A minibinder for methionine sulfoxide reductase MsrA

The binder covered a surface of MsrA, from an Oligoflexia bacterium, where aromatic side chains lay between polar loops and a helix bearing positive charges. Nothing here was measured: all structures and effects were predicted.

Target sequence: MTEKFTLGAGCFWGVEDSFRNLKGVVETAVGYSGGTTSNPRYSEVCTGNTGHAETVEVLFDPKVVSYEELLEKFWEIHDPRATHRSDHDSSYQYRSVIFFHTPDQERLAIRSRARQPTRQWTSVVPAVPFYRAEAHHQQYVAKRKARYEKAS

Starting binder, 65 residues: GFSFSKFLAEAKARFNQEEMRAFFAFLLQFDAEMEKTGLSVEQEIRLLQRRYARFAERVERRRRQ

The two are predicted to dock like this:
Amino acid sequence: MTEKFTLGAGCFWGVEDSFRNLKGVVETAVGYSGGTTSNPRYSEVCTGNTGHAETVEVLFDPKVVSYEELLEKFWEIHDPRATHRSDHDSSYQYRSVIFFHTPDQERLAIRSRARQPTRQWTSVVPAVPFYRAEAHHQQYVAKRKARYEKAS
Amino acid sequence: GFSFSKFLAEAKARFNQEEMRAFFAFLLQFDAEMEKTGLSVEQEIRLLQRRYARFAERVERRRRQ
């Protein structure tokens, strides 16, 4: 049985890479969520006019890794102040956001945020449709590491 | 040897948010070009580094204006 952790924390290439190798994470996908348009393309999201965040969806086994542990990782990998922008800013796609899927996730995300000095810069909102990004965006860092990096 | 992780980390430390958007566009364009070429991986890395150096210089020049 798996659960979803859905989040935005800047460019989804690096965010996906931060989560995909954690024990208990079964699958990751990068995409777009939180905006007002359906089936957006990357170029449209980059305009800042769709309202979508670059979003990673993490499928995890709660018997192996907890939602709280994933929240700790979320705070480790970015500075919410650096990614916050107002709506319609061309950098709004990089905003710090947690999309909760259940009342328990909502409670845990809000509690986790309250402990952060950057708490005012991260939104905690209900999950809305997630639009999977183009294939070349999936596992971007992992693919480049595999292509370019030799065993060291 | 070349480390893509270090390459990204160095860019992230060097560029502001707007410049990072341009950097991601640069990478996507470079990737698309490499699909059309028969370069070895070693040749591709050297080209990436040269293209990146020119990209970074243009970004920094624009910053000074």
């Amino acid at each position: 049985m798996t659960e979803k952790f859905t989040l935005g924390a800047g460019c989804f290439w690096g965010v996906e890479d931060s989560f995909r190798n954690l024990k208990g994470v079964v699958e990751t996908a990068v995409g777009y969520s939180g905006g007002t348009t359906s089936n957006p393309r990357y170029s449209e999201v980059c305009t800042g006019n769709t309202g979508h965040a670059e979003t990673v969806e993490v499928l995890f086994d709660p018997k192996v890794v907890s939602y709280e542990e994933l929240l700790e990782k979320f705070w480790e990998i970015h500075d919410p102040r650096a990614t916050h922008r107002s709506d319609h800013d061309s950098s709004y796609q990089y905003r710090s956001v947690i999309f909760f899927h259940t009342p328990d996730q909502e409670r845990l995300a809000i509690r986790s945020r309250a402990r952060q000095p950057t708490r005012q810069w991260t939104s905690v909102v209900p999950a809305v449709p997630f639009y999977r990004a183009e294939a070349h965006h999936q596992q971007y860092v992992a693919k480049r590491k595999a292509r370019y990096e030799k065993a060291s | 040897g070349f480390s893509f992780s270090k390459f990204l980390a160095e860019a992230k430390a060097r560029f502001n948010q707007e410049e990072m958007r341009a950097f991601f566009a640069f990478l996507l364009q470079f990737d698309a070009e490499m699909e059309k070429t028969g370069l070895s991986v070693e040749q591709e890395i050297r080209l990436l580094q040269r293209r990146y150096a020119r990209f970074a210089e243009r970004v920094e020049r624009r910053r000074r204006q």

At the start, the binder's second helix ran from the target's loop around Tyr94, across Cys11 and Trp13, to Tyr140 and Arg144. Its N-terminus and third helix met around the target's Tyr148. Each mutant was made from the running best, initially this design, and compared with it. All changes were in the binder.

1. For p.Phe24Leu/p.Leu28Val, the predicted verdict was a greatly impaired binder. Both changes shrank side chains in the second helix. Leu24 kept the target's Cys11 and Trp13 and added Tyr94, but Val28 touched only Trp13, where leucine had also reached Tyr42 and His137. The shorter, β-branched valine probably underfilled this aromatic patch, although the two changes were not separated.

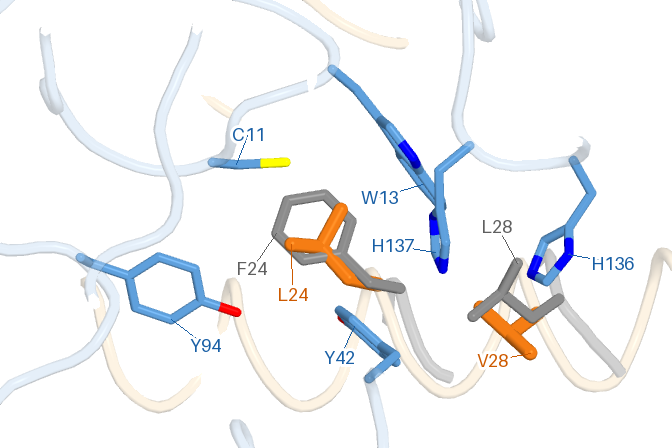
Binder changes p.Phe24Leu/p.Leu28Val near target Cys11, Trp13, Tyr42 and His137, with old side chains gray, new ones orange and target residues blue. Only one of the repeated predictions is pictured each time, with dashes for its possible hydrogen bonds; some don't hold up in repeat predictions, and the text doesn't count them.

2. Following p.Lys12Arg/p.Leu28Met, the complex showed severely impaired binding in the prediction. Arg12, in the first helix, only grazed the target's Gly14, and Met28 retained all of leucine's partners. Elsewhere, the binder's Phe4 gained target Val141 but lost Tyr140 and its backbone hydrogen bond to Glu149. The contacts at the changed positions did not explain so large a decline.

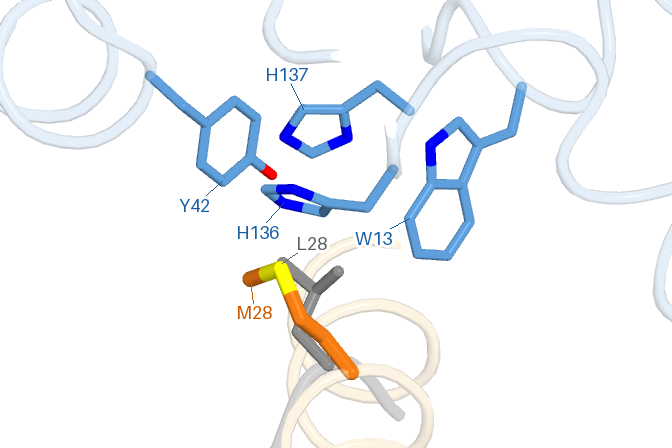
Binder change p.Leu28Met beside target Trp13, Tyr42, His136 and His137.

3. The combination p.Phe2Tyr/p.Phe4Leu/p.Leu27Tyr/p.Val41Glu was a large predicted loss for binding, and the mutant could not be placed reliably on the target. Phe2, Phe4 and Val41 had all rested against the target's Tyr148, and Leu27 against Trp13. Removing a ring and adding polar groups may have disrupted these hydrophobic contacts, but no single change could be blamed.

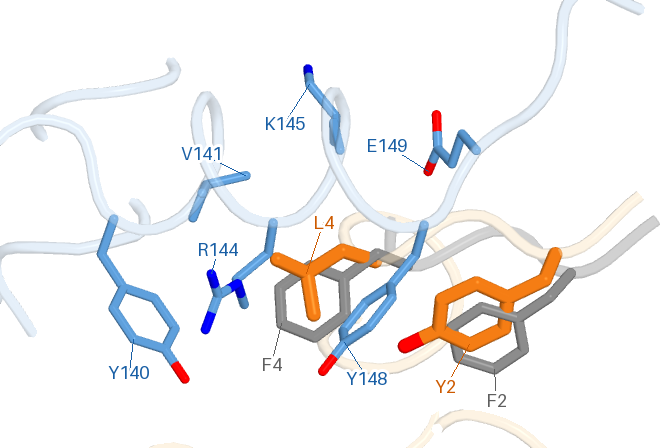
Binder changes p.Phe2Tyr/p.Phe4Leu, laid onto the earlier design's pose, near target Tyr140, Arg144 and Tyr148.

4. According to the prediction, p.Gln17Trp/p.Arg21Gln/p.Asp31Tyr/p.Ile45Val made the binder far worse at holding the target. Trp17 found new packing but gave up hydrogen bonds to the target's Ala82 and Arg85. Gln21 lost arginine's bonds to target Ser90, Ser91 and Gln93. Tyr31 reached target Tyr148 but could not form aspartate's salt bridge with Arg144, while Val45 still touched Tyr148. The added aromatic surface apparently failed to repay the lost polar contacts.

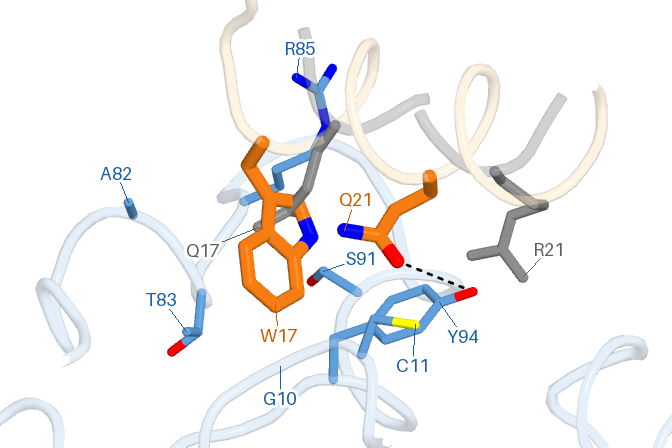
Binder changes p.Gln17Trp/p.Arg21Gln near target Ala82, Arg85, Ser91 and Tyr94.

5. With p.Arg21Lys/p.Arg54Gly in place, the binder was predicted to outbind the running best, and both changes were carried forward. Lys21 kept hydrogen bonds to the target's Gln93 and Ser90 backbone, lost Ser91, and gained a bond to the Cys46 backbone and packing against Cys46 and Tyr94. Its compact ammonium group may have fitted between the carbonyls better than arginine's broad guanidinium. Binder position 54, in the third helix, made no lasting contact before or after, though an indirect contribution remained possible.

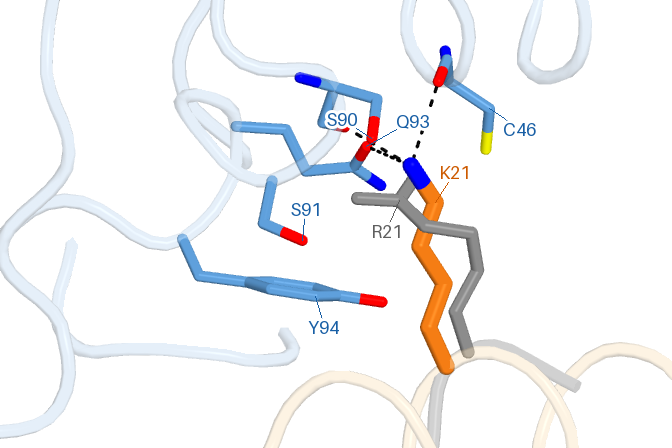
Binder change p.Arg21Lys among target Cys46, Ser90, Gln93 and Tyr94.

6. For p.Ser5Arg/p.Lys21Arg/p.Phe24Lys/p.Leu28Phe, the computed verdict was a much poorer binder. Arg5 and Lys24 formed salt bridges with the target's Asp17 and Glu54, respectively, but Arg5 also approached the like charge of target Lys145 and lost serine's backbone bond to Glu149. Arg21 lacked lysine's bonds to the target backbone, and Phe28 traded target Tyr42 for His136. New salt bridges were thus no guarantee of a better prediction.

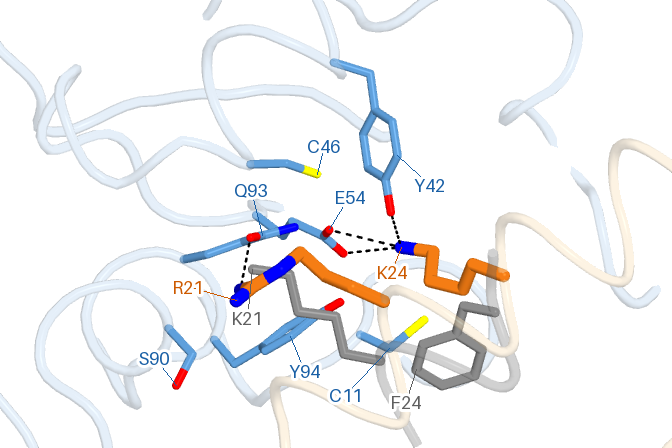
Binder changes p.Lys21Arg/p.Phe24Lys near target Tyr42, Cys46, Glu54 and Ser90.

7. Following p.Phe4Ser/p.Gln17Asp, modelled binding was sharply impaired. Phe4, at the start of the first helix, had lain against the target's Tyr140, Arg144, Lys145 and Tyr148; serine retained only Arg144 and the backbone bond to Glu149. Asp17 left target Tyr94 for a salt bridge with Arg85 and a hydrogen bond to Tyr92, while the binder's Lys21 lost its bond to Ser90. Loss of the ring's broad packing was a plausible cause.

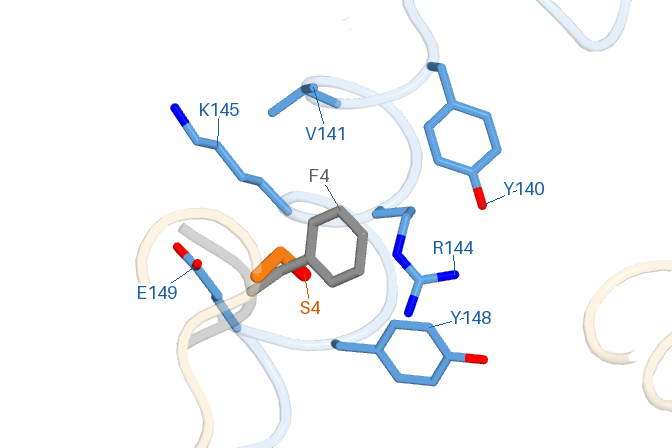
Binder change p.Phe4Ser beside target Tyr140, Arg144, Lys145 and Tyr148.

8. The set p.Gln17Pro/p.Met20Phe/p.Phe24Glu/p.Val41Pro was a predicted gain for binding and became the running best. Phe20 packed against the target's Cys11, where methionine had made no stable contact. Glu24 stayed against target Cys11 and Trp13 and hydrogen-bonded to Tyr42 and Tyr94, despite lying near the like charge of Glu54. Pro17 kept target Tyr94, and Pro41 kept Arg147 but left Tyr148. Both prolines sat near helix starts, where proline is usually tolerated. The binder's Glu18 and Leu39 backbone also gained bonds to target Ser90 and Arg147, respectively. Credit could not be divided among the four changes.

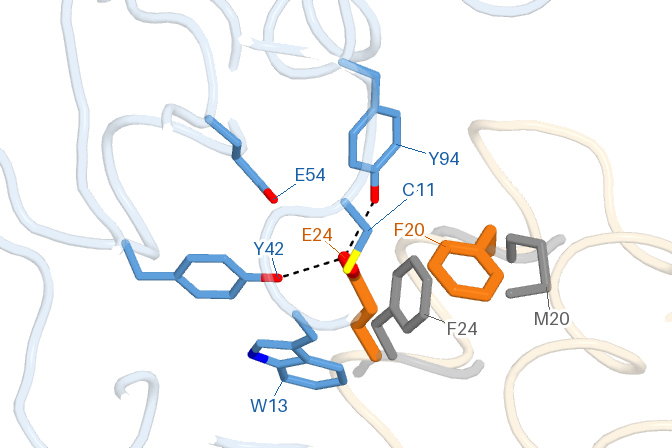
Binder changes p.Met20Phe/p.Phe24Glu near target Cys11, Trp13, Tyr42, Glu54 and Tyr94.

9. According to the prediction, p.Phe4Arg/p.Lys21Ala left the binder much less able to hold the target, and no trustworthy arrangement of the complex emerged. Phe4 had been packed against the target's Tyr140, Val141 and Arg144, an unpromising place for another positive charge. Alanine could supply none of Lys21's side-chain hydrogen bonds. Both ends of the interface were probably weakened at once.

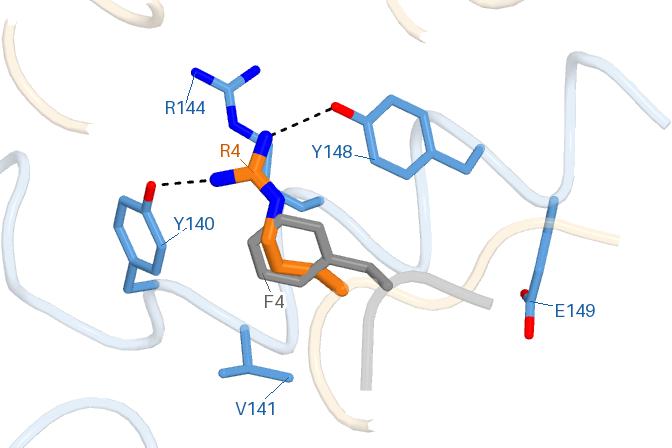
Binder change p.Phe4Arg with target Tyr140, Val141, Arg144 and Tyr148.

10. With p.Phe4Trp/p.Glu18Lys/p.Phe20Met/p.Asp31Asn in place, the binder was expected to fall far short of the running best. Trp4 exchanged the target's Val141 for Tyr148, which the binder's Phe2 no longer touched. Lys18 lost glutamate's bonds to target Ser90 and Ser91, and Met20 lost the packing on Cys11. Asn31 still bonded to target Tyr140 but lacked the charge for a salt bridge with Arg144. Several losses may have added up.

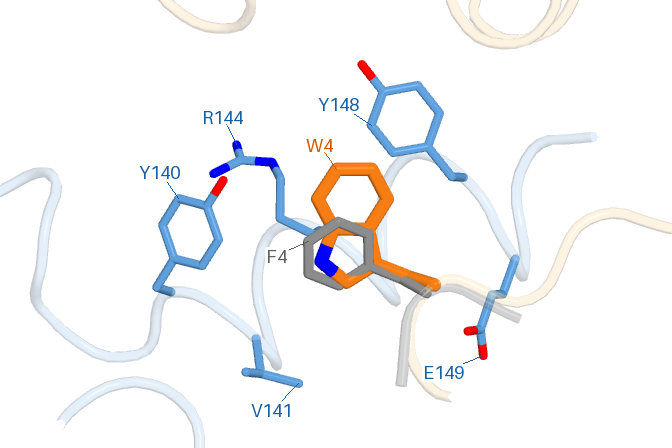
Binder change p.Phe4Trp beside target Tyr140, Val141, Arg144 and Tyr148.

11. For p.Glu18Asp/p.Phe30Met, the predicted verdict was a roughly equivalent binder, and neither change was kept. The shorter Asp18 lost the hydrogen bonds to the target's Ser90 and Ser91, and the binder's Lys21 lost its own bond to Ser90. Phe30 had only brushed target Tyr148, and methionine made no lasting contact. These contacts therefore seemed dispensable, perhaps because water could replace the bonds to the serines.

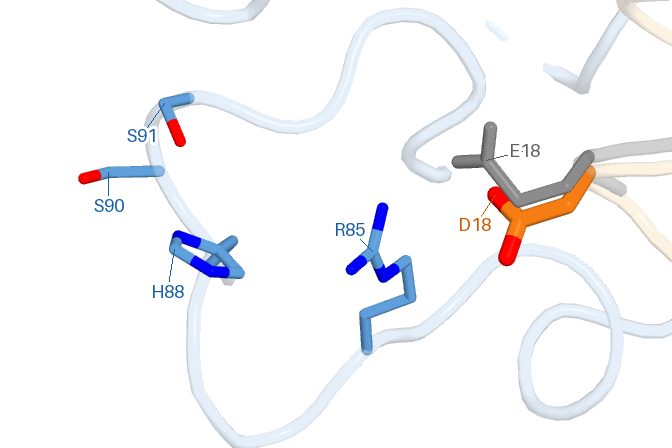
Binder change p.Glu18Asp near target Arg85, His88, Ser90 and Ser91.

12. Following p.Phe4His/p.Lys12Tyr/p.Leu28Phe/p.Phe30Tyr, the complex showed much weaker computed binding. His4 reached the target's Tyr148 but lost Val141 and the backbone bond to Glu149. Phe28 touched only target His136, abandoning Trp13, Tyr42 and His137. Tyr12 gained target Cys11, while Tyr30 remained peripheral. Together with the earlier valine, methionine and phenylalanine mutants, this suggested that position 28 needed leucine's particular shape.

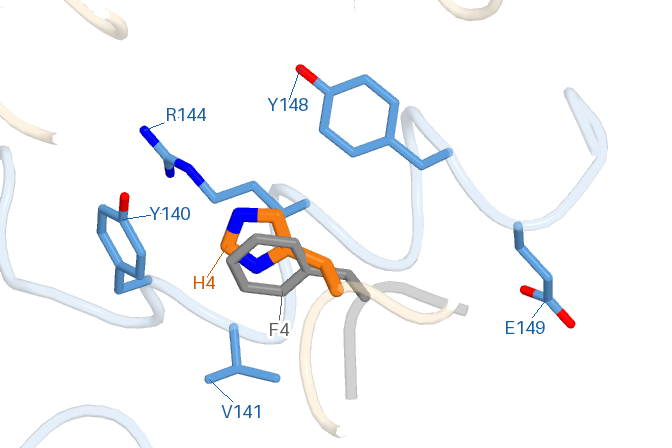
Binder change p.Phe4His with target Tyr140, Val141, Arg144 and Glu149.

13. The combination p.Lys12Val/p.Lys21Ile/p.Glu44Arg/p.Ile45Glu was a severe predicted loss for binding and yielded no dependable model of the complex. Lys12 had scarcely touched the target, but isoleucine could not reproduce Lys21's hydrogen bonds. In the third helix, Arg44 reversed a charge that had paired with the target's Arg147, and Glu45 replaced a hydrophobic partner of Tyr148 with an acid. Any of these last three could have contributed.

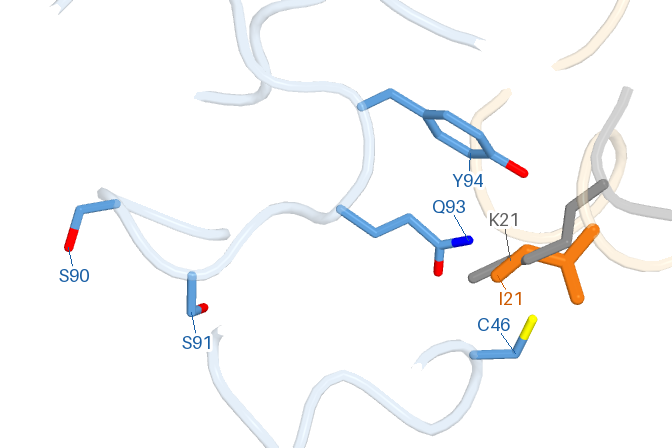
Binder change p.Lys21Ile with target Cys46, Ser90, Gln93 and Tyr94.

14. According to the prediction, p.Phe20Met/p.Ile45Thr made the binder worse at holding the target. Met20 merely skimmed the target's Cys11 and Tyr94, and the smaller, polar Thr45 scarcely reached Tyr148. Two packing contacts had loosened, and gains elsewhere, including a bond from the binder's Lys12 to the target's Ile77 backbone, apparently did not compensate.

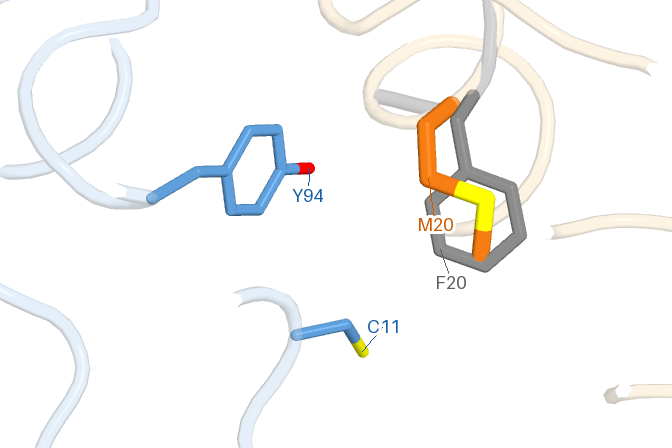
Binder change p.Phe20Met near target Cys11 and Tyr94.

15. With p.Phe20Ile/p.Asp31Glu in place, the binder was predicted to underperform the running best. Ile20 packed against the target's Tyr94 instead of Cys11. Glu31 preserved both the hydrogen bond to target Tyr140 and the salt bridge with Arg144. The lost Cys11 packing, shared with both p.Phe20Met mutants, was the more visible explanation, although glutamate's extra length might also have carried a cost.

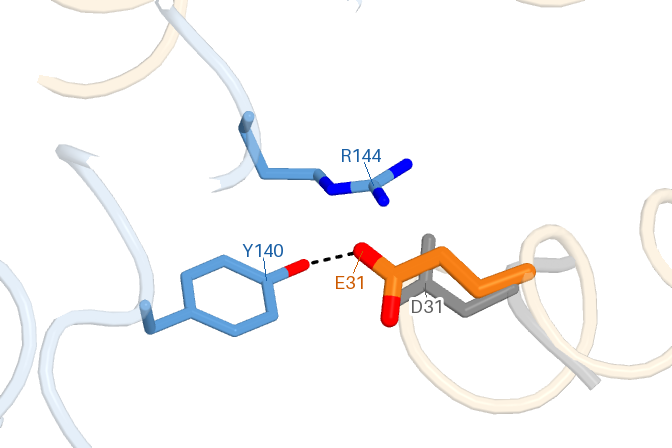
Binder change p.Asp31Glu beside target Tyr140 and Arg144.

16. For p.Asp31Gln/p.Glu44Gln, the modelled verdict was an impaired binder. Gln31 hydrogen-bonded to the target's Arg144 but lost the salt bridge and the contact with Tyr140. Gln44 kept target Tyr148 but lost the salt bridge with Arg147, from which the binder's Leu39 and Pro41 also parted. Neutral amides seemed poor substitutes for carboxylates against this positively charged helix.

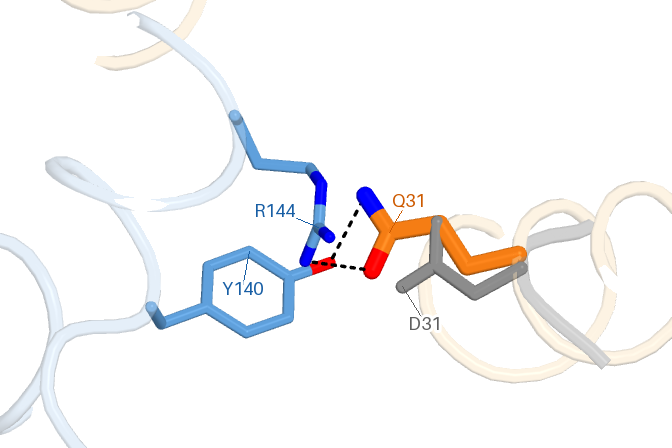
Binder change p.Asp31Gln beside target Tyr140 and Arg144.

The best design overall was mutant 8, which carried p.Gln17Pro/p.Met20Phe/p.Arg21Lys/p.Phe24Glu/p.Val41Pro/p.Arg54Gly. It was predicted to bind far better than the starting design, and its interface was modelled with confidence.

Final binder: GFSFSKFLAEAKARFNPEEFKAFEAFLLQFDAEMEKTGLSPEQEIRLLQRRYAGFAERVERRRRQ

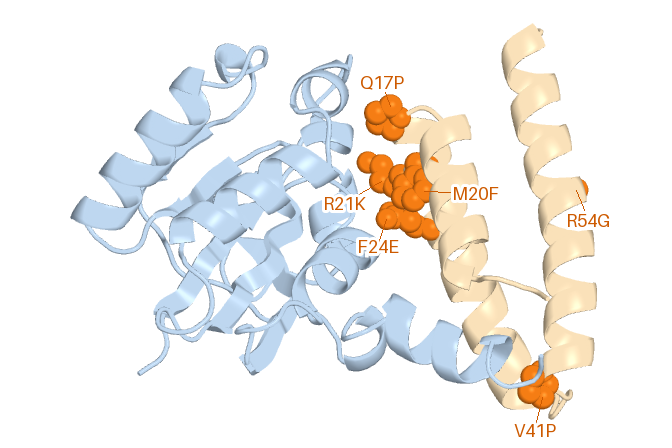
The whole final complex, with the target pale blue, the binder pale orange and side chains that differ from the start as orange spheres.

Because changes always came in groups, each preference remained an inference. Along the binder's second helix, the predictions favored a phenylalanine at 20 against the target's Cys11, a lysine at 21 reaching the Cys46 backbone and Gln93, and a glutamate at 24 accepting hydrogen bonds from Tyr42 and Tyr94. They also favored leucine at 28, in the patch formed by target Trp13, Tyr42 and His137.

Against the target's positively charged helix, the predictions favored phenylalanine at binder position 4 and acids at 31 and 44, paired with Arg144 and Arg147. Hydrophobic Phe2 and Ile45 of the binder covered target Tyr148. Prolines at binder positions 17 and 41 were accommodated, and positions 18 and 30 tolerated conservative changes.

The predictions argued against replacing the binder's Phe4, Phe20, Lys21 or Leu28, even with similar side chains, against neutralizing or reversing the two arginine-paired acids, and against giving up close packing for a new salt bridge.